Designing a nanobody against Peptidase M20

The target is Peptidase M20 from Flavobacteriales.

Target sequence: MEIPDKLKFEYLLSLDNHIETKGIDNRKETMKKIFEITKKIADLGFGEKDIHGITTDEEVYIKYEKWRKANNV

Starting nanobody, numbered sequentially like the target: QVQLQESGGGLVQAGGSLRLSCAASGSTFVIYEMGWYRQAPGKEREFVAAILIRGKPNYADSVKGRFTISRDNAKNTVYLQMNSLKPEDTAVYYCAVDLTILQPLDYWGQGTQVTVSS

Structure prediction before any mutation:
Amino acid sequence: MEIPDKLKFEYLLSLDNHIETKGIDNRKETMKKIFEITKKIADLGFGEKDIHGITTDEEVYIKYEKWRKANNV
Amino acid sequence: QVQLQESGGGLVQAGGSLRLSCAASGSTFVIYEMGWYRQAPGKEREFVAAILIRGKPNYADSVKGRFTISRDNAKNTVYLQMNSLKPEDTAVYYCAVDLTILQPLDYWGQGTQVTVSS
């Protein structure tokens, strides 16, 4: 059982948005969005190790970059 | 409980270089995000650079090309190599880390002064 691909992509997008955000208050808002997504993943029964694994999975990143282009995000 | 120790600040002439270090202690896990922020007198604290555990580093536009962030996960230490320093880079530089992504938990260092003289 794996985290759904859509949630993996939403998580990766939220990370990209956060790291690109420069203002301290705005970074609090982008961190809140990350937390909202990680909470959804945790509600499905996954833990922090599973979430950290999203960023270390090369196949997920390849799919994510295609998904980004397809959705213009 | 995570404690952050910044070092490497000081006085340097414009065009010079400094390397900042921030060691995190008290964590049993590799820290999720490590970053540098700065606050000049009379200004709000601003983002300088950040690096995720496996992510691409990111920089404020004002420092891109001059500053390089890196991390040593074995030492739980983040570095900021600052080259081509300008008087506008004068500020107190703060290390900040995020330990977990399931709830907001961030830690800040006490800061290290960087002064760039013209």

All structures and binding outcomes here are computed predictions, not measurements.

1. Binder E33 hydrogen-bonds to target H18 and forms a salt bridge with target R27, while A50 and L52 graze target R27 and L15. What does E33->S/A50->V/L52->V do? Result: Predicted affinity is lower, and the starting design remains the incumbent. No reliable pose emerges, so the lost charge pair is only a plausible cause.

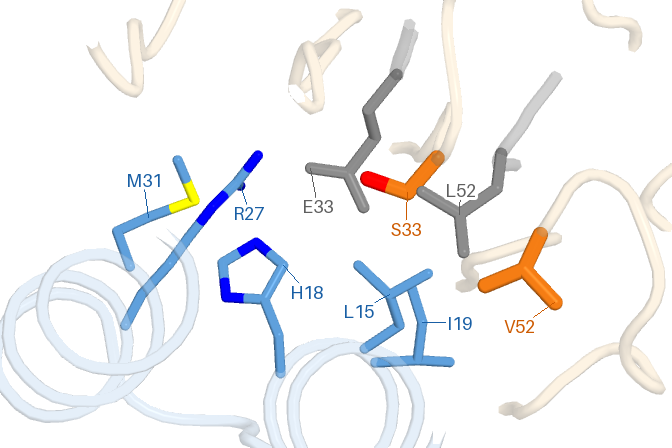
E33->S/L52->V near target L15, H18 and R27, with old side chains gray, new ones orange and target residues blue. These views use one predicted model apiece and draw its polar contacts as dashes; some don't hold up in repeat predictions, and the text doesn't count them.

2. Binder K56 grazes target I19, D98 rests on target M31, and I101 contacts target T38, I51 and H52. How does K56->R/D98->F/I101->F compare? Result: Predicted affinity is about the same, so the incumbent stays. In a shifted pose, R56 pairs with target D16 and E20, F98 meets target R27, and F101 meets target G47, E48 and I51. Losses, including binder T100's hydrogen bond to target E48, may offset these gains.

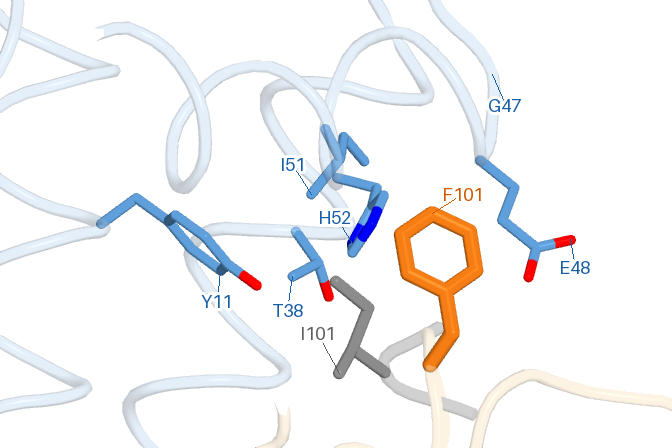
I101->F among target T38, G47, E48, I51 and H52.

3. Binder Y32 hydrogen-bonds to target Y11 and lies against L15 and H52, L99 has no steady partner, and P104 contacts target F35. What follows from Y32->P/L99->S/P104->A? Result: Predicted affinity is far higher, and this variant becomes the incumbent. P32 only brushes the target, S99 meets target M31, and A104 keeps the F35 contact. Removing the bulky tyrosine may let binder F29 and V30 settle against target H52, though no mutation is tested alone.

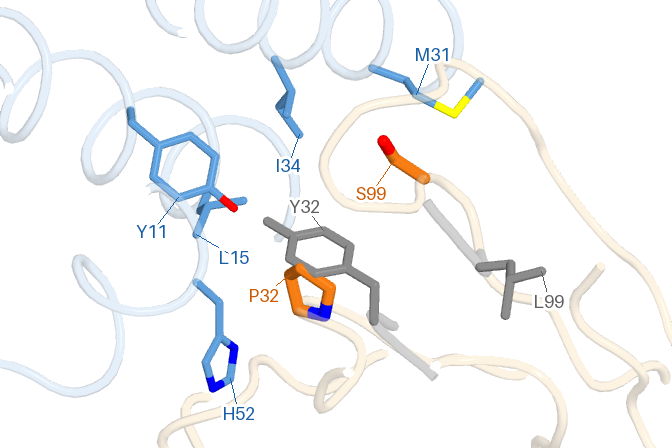
Y32->P/L99->S near target Y11, L15, M31 and H52.

4. Binder R54 now pairs with target E58 and leans on Y61, L102 contacts target T38, E48 and I51, and Q103 grazes target F35. How does R54->G/L102->G/Q103->D fare? Result: The variant has far lower predicted affinity. The pose moves, and all three positions make little or no contact. The glycines probably cost both charge pairing and packing, and may loosen the loops.

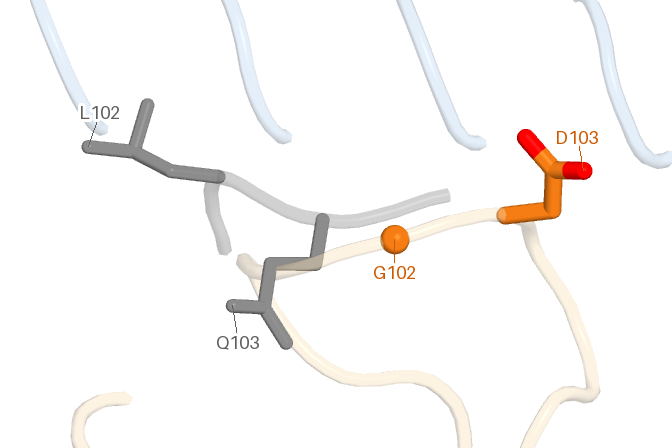
L102->G/Q103->D, with the old binder laid onto the new pose and no target residue near enough to draw.

5. Binder F29 lies against target E48, K49 and H52. What if it changes alongside the same two glycine mutations, in F29->L/R54->G/L102->G? Result: Again, predicted affinity is far lower. The pose shifts, L29 and G54 only skim the target, and G102 has no stable contact. The shared glycines are the likeliest cause, but their effects cannot be separated.

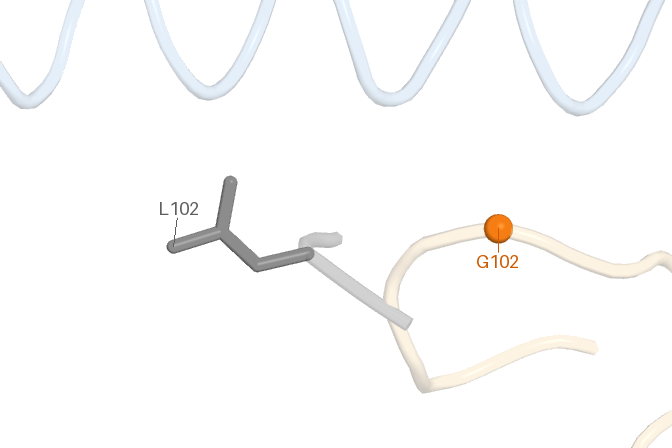
L102->G, with the old binder overlaid on the new pose and no target residue within drawing range.

6. Binder P32 brushes target Y11 and L15, I53 contacts target T55, and I101 contacts target T38, E48, I51 and H52. What comes of P32->L/I53->W/I101->L? Result: Predicted affinity is far lower. L32 reaches target M31 and I34, W53 hydrogen-bonds to target H52, and L101 keeps the old partners. Binder F29, however, loses target K49 and H52, suggesting that added bulk displaces existing contacts.

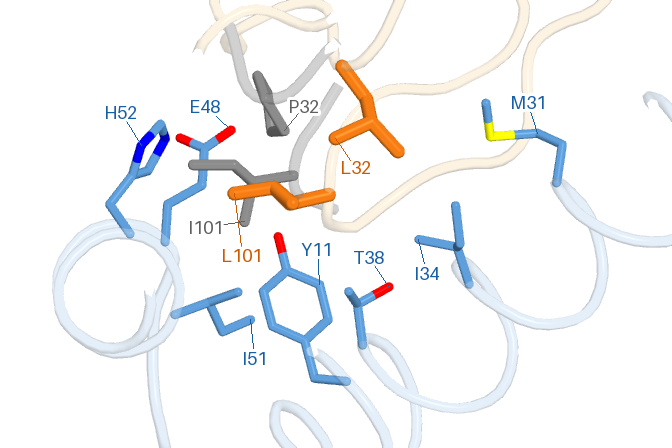
P32->L/I101->L near target M31, I34, T38 and I51.

7. Binder K56 forms salt bridges with target D16 and E20, D98 bonds with target H18 and R27, and F29 contacts target E48, K49 and H52. Where does F29->S/K56->R/D98->F land? Result: Its predicted affinity is lower. R56 keeps both bridges, F98 trades polar bonds for packing against target M31 and I34, and S29 hardly reaches the target. The lost contacts may outweigh the new packing here.

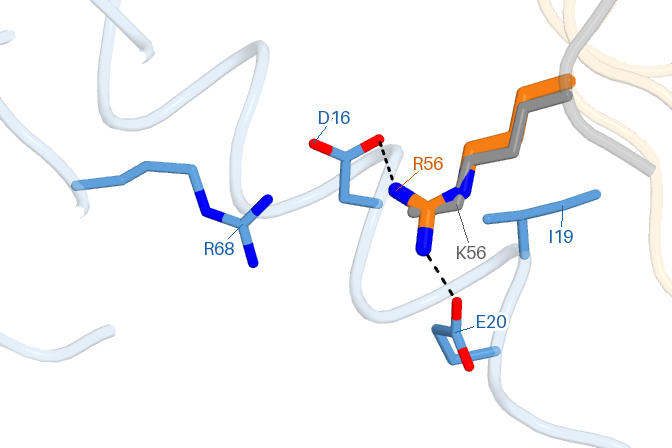
K56->R beside target D16, I19, E20 and R68.

8. Binder F29 and D98 have those same partners, and L102 contacts target T38, E48 and I51. What about F29->T/D98->Y/L102->Y? Result: Predicted affinity comes out lower. Y98 lies against target H18, M31 and I34, but T29 and Y102 make only glancing contacts. Thinner packing around target E48 may be responsible.

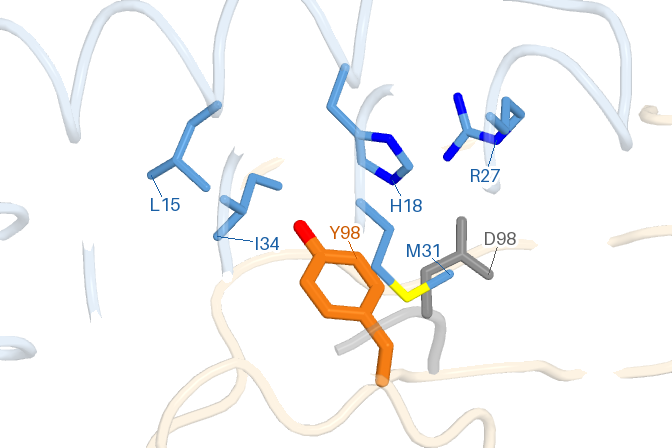
D98->Y among target H18, R27, M31 and I34.

9. Binder R54 pairs with target E58, K56 pairs with target D16 and E20, and I101 contacts target T38, E48, I51 and H52. What does R54->W/K56->N/I101->N yield? Result: Far lower predicted affinity, with no dependable pose. Removing two positive charges that face acidic residues is a reasonable, unconfirmed explanation.

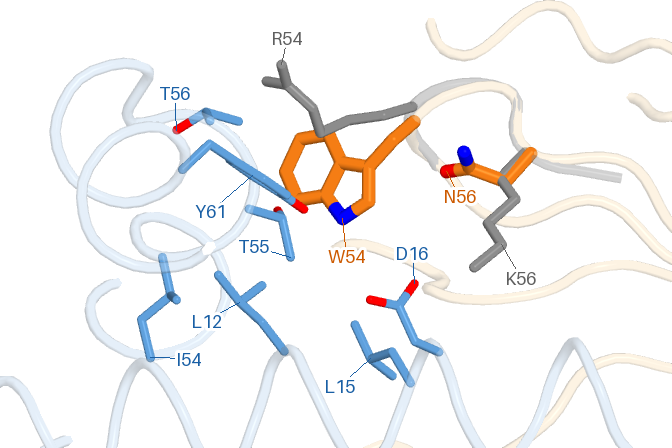
R54->W/K56->N laid onto the earlier pose, near target D16, T55 and Y61.

10. Binder L52 rests on target L15 and I19, R54 pairs with target E58, and L102 contacts target T38, E48 and I51. How does L52->G/R54->Q/L102->F do? Result: Predicted affinity is far lower. Q54 hydrogen-bonds to the backbone of target T55, and F102 reaches target A42 and G47. These gains apparently cannot replace L52's packing and the lost salt bridges to target E58 and D16.

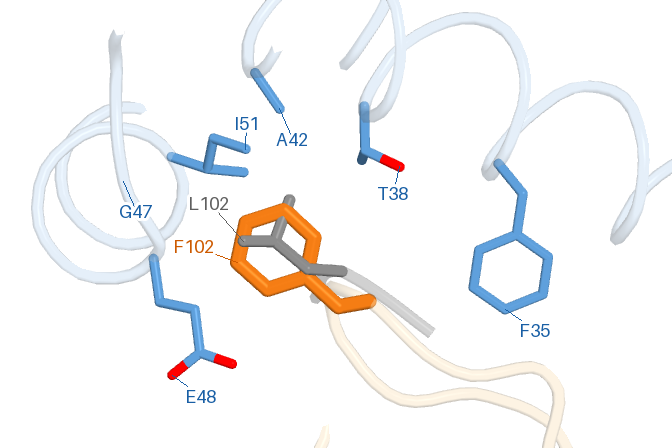
L102->F near target A42, G47, E48 and I51.

11. Binder V30 touches target H52, E33 bonds with target H18 and R27, and N58 hydrogen-bonds to the backbone of target I19. What happens with V30->S/E33->H/N58->L? Result: Predicted affinity is far lower, and the binder cannot be placed reliably. As in variant 1, losing the acid opposite target R27 may matter.

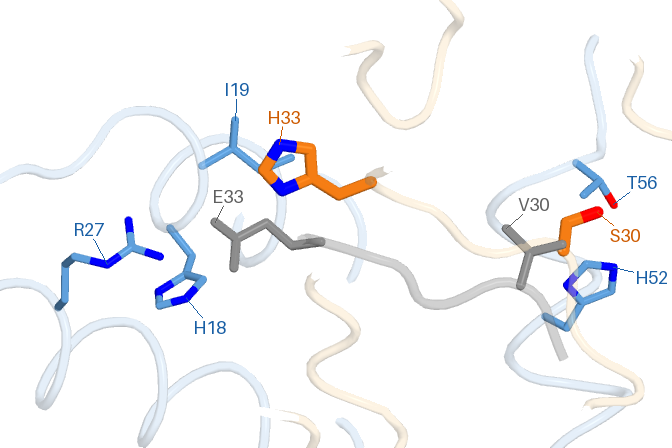
V30->S/E33->H near target H18, I19, R27 and H52.

12. Binder V30 touches target H52, L52 covers target L15 and I19, and D98 bonds with target H18 and R27. How does V30->T/L52->A/D98->F compare? Result: This variant is lower in predicted affinity. T30 grazes target H52, A52 keeps only target I19, and F98 meets target I34. As in variant 10, shortening binder L52 accompanies loss of K56's bridge to target D16, so the leucine may support that pairing.

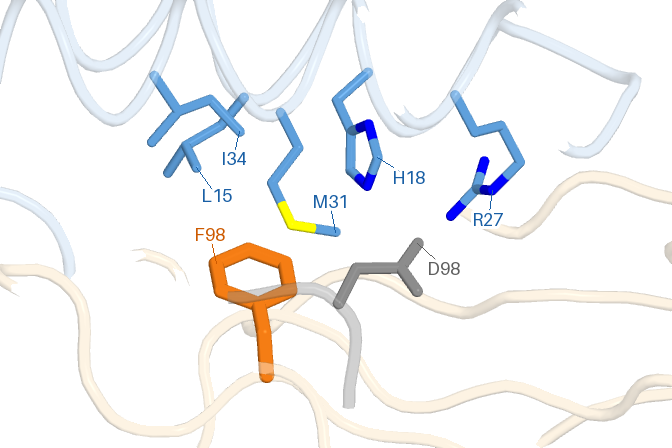
D98->F near target H18, R27, M31 and I34.

13. Binder V30 and D98 start from those same contacts, and P57 skims target I19. What does V30->N/P57->T/D98->F do? Result: Predicted affinity is higher, making this the incumbent. N30 adds a backbone hydrogen bond to target H52, T57 stays peripheral, and F98 lies against target H18, M31 and I34. The ring plausibly suits this largely nonpolar patch, but its mixed history suggests that any benefit depends on the accompanying residues.

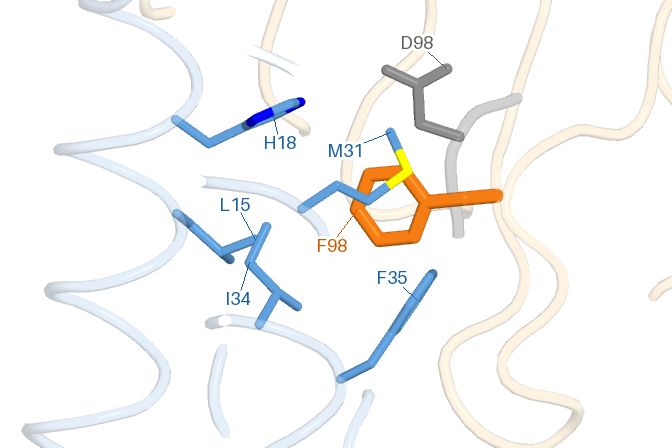
D98->F near target H18, M31, I34 and F35, with the old binder laid onto the new pose.

14. Binder F29 contacts target E48, K49 and H52, I101 contacts target E48 and I51, and D106 has no steady partner. What follows from F29->S/I101->H/D106->E? Result: Higher predicted affinity makes this variant the incumbent. S29 makes only faint contacts, H101 keeps target E48, and the longer E106 reaches target M31. The contacts do not readily explain the gain.

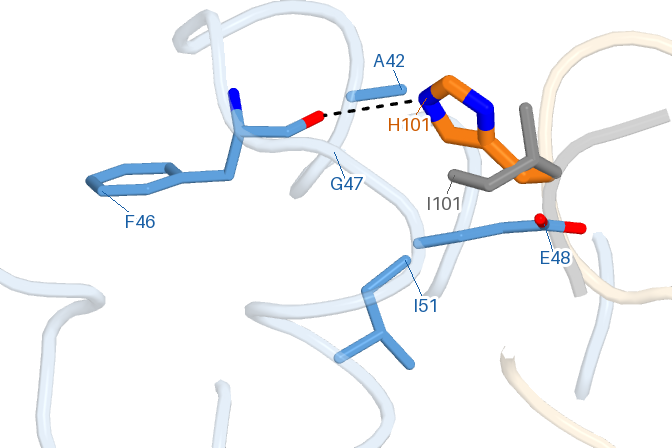
I101->H near target A42, F46, G47, E48 and I51.

15. Binder I51 grazes target I19, K56 pairs with target D16 and E20, and H101 touches target E48. How does I51->W/K56->L/H101->T fare? Result: Predicted affinity is far lower, and no trustworthy pose is found. Leucine cannot form the salt bridges, and tryptophan may crowd the binder's own fold, though neither cause is established.

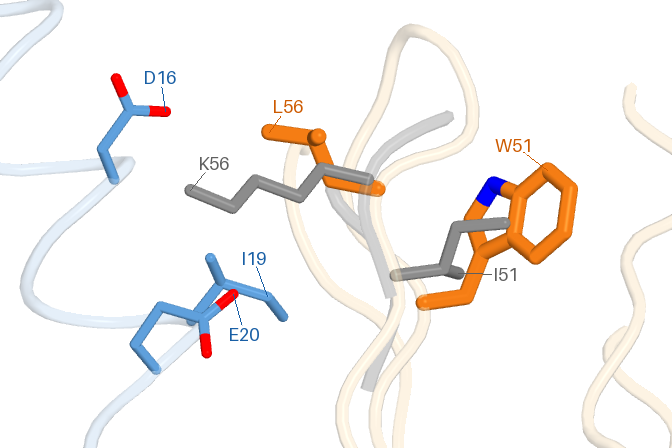
Binder I51->W/K56->L near target D16, I19 and E20.

16. Binder L52 covers target L15 and I19, T57 skims target I19, and N58 hydrogen-bonds to that residue's backbone. What comes of L52->K/T57->I/N58->F? Result: The variant's predicted affinity is far lower. K52 touches target I19, I57 has no stable partner, and F58 meets target K22, while the pose shifts and binder E33 loses its bond to target H18. A charge on a nonpolar patch and the missing backbone bond may both contribute.

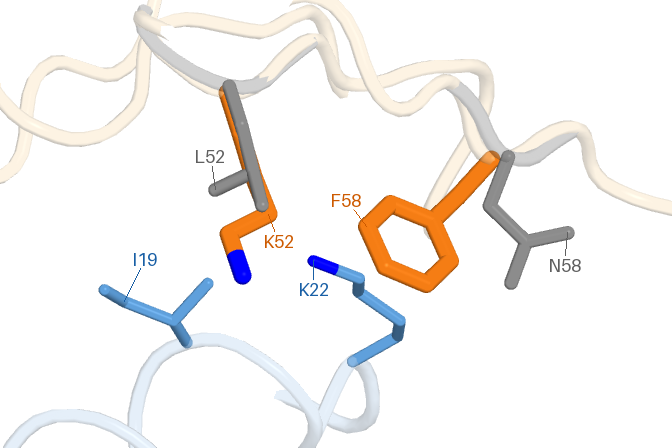
L52->K/N58->F near target I19 and K22, with the old binder laid onto the new pose.

The best design is variant 14, with far higher predicted affinity than the start and a confidently modelled interface. It carries Y32->P/L99->S/P104->A, V30->N/P57->T/D98->F and F29->S/I101->H/D106->E.

Final sequence: QVQLQESGGGLVQAGGSLRLSCAASGSTSNIPEMGWYRQAPGKEREFVAAILIRGKTNYADSVKGRFTISRDNAKNTVYLQMNSLKPEDTAVYYCAVFSTHLQALEYWGQGTQVTVSS

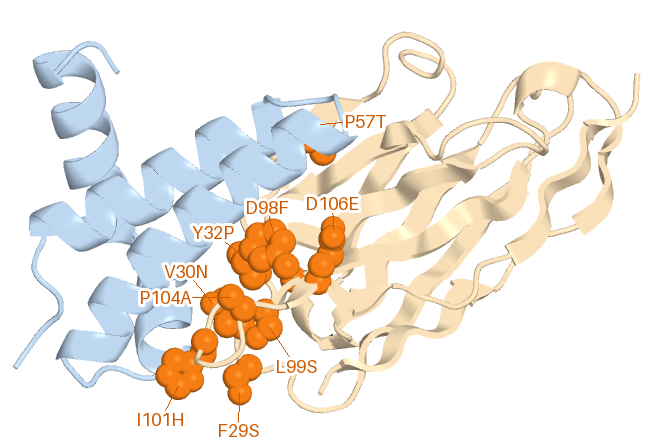
The final complex, with the target pale blue, the binder pale orange and side chains that differ from the start as orange spheres.

The predictions favor a binder that matches this target's charges: an acid at 33 for target H18 and R27, and positive side chains at 54 for target E58 and at 56 for target D16 and E20. They also favor leucine at 52 over target L15 and I19, and asparagine at 58 for the I19 backbone. Binder framework residues Y37, R45 and F47 add packing around target K22, I24 and R27.

In the best combination, binder F98 covers target H18, M31, I34 and F35, with compact residues at binder positions 32, 99 and 104. The predictions discourage removing the paired charges at 33, 54 and 56, shrinking or charging position 52, adding bulk at 32 and 53 together, or placing glycines at 54 and 102. Since the mutations come in groups, each single-position preference remains an inference.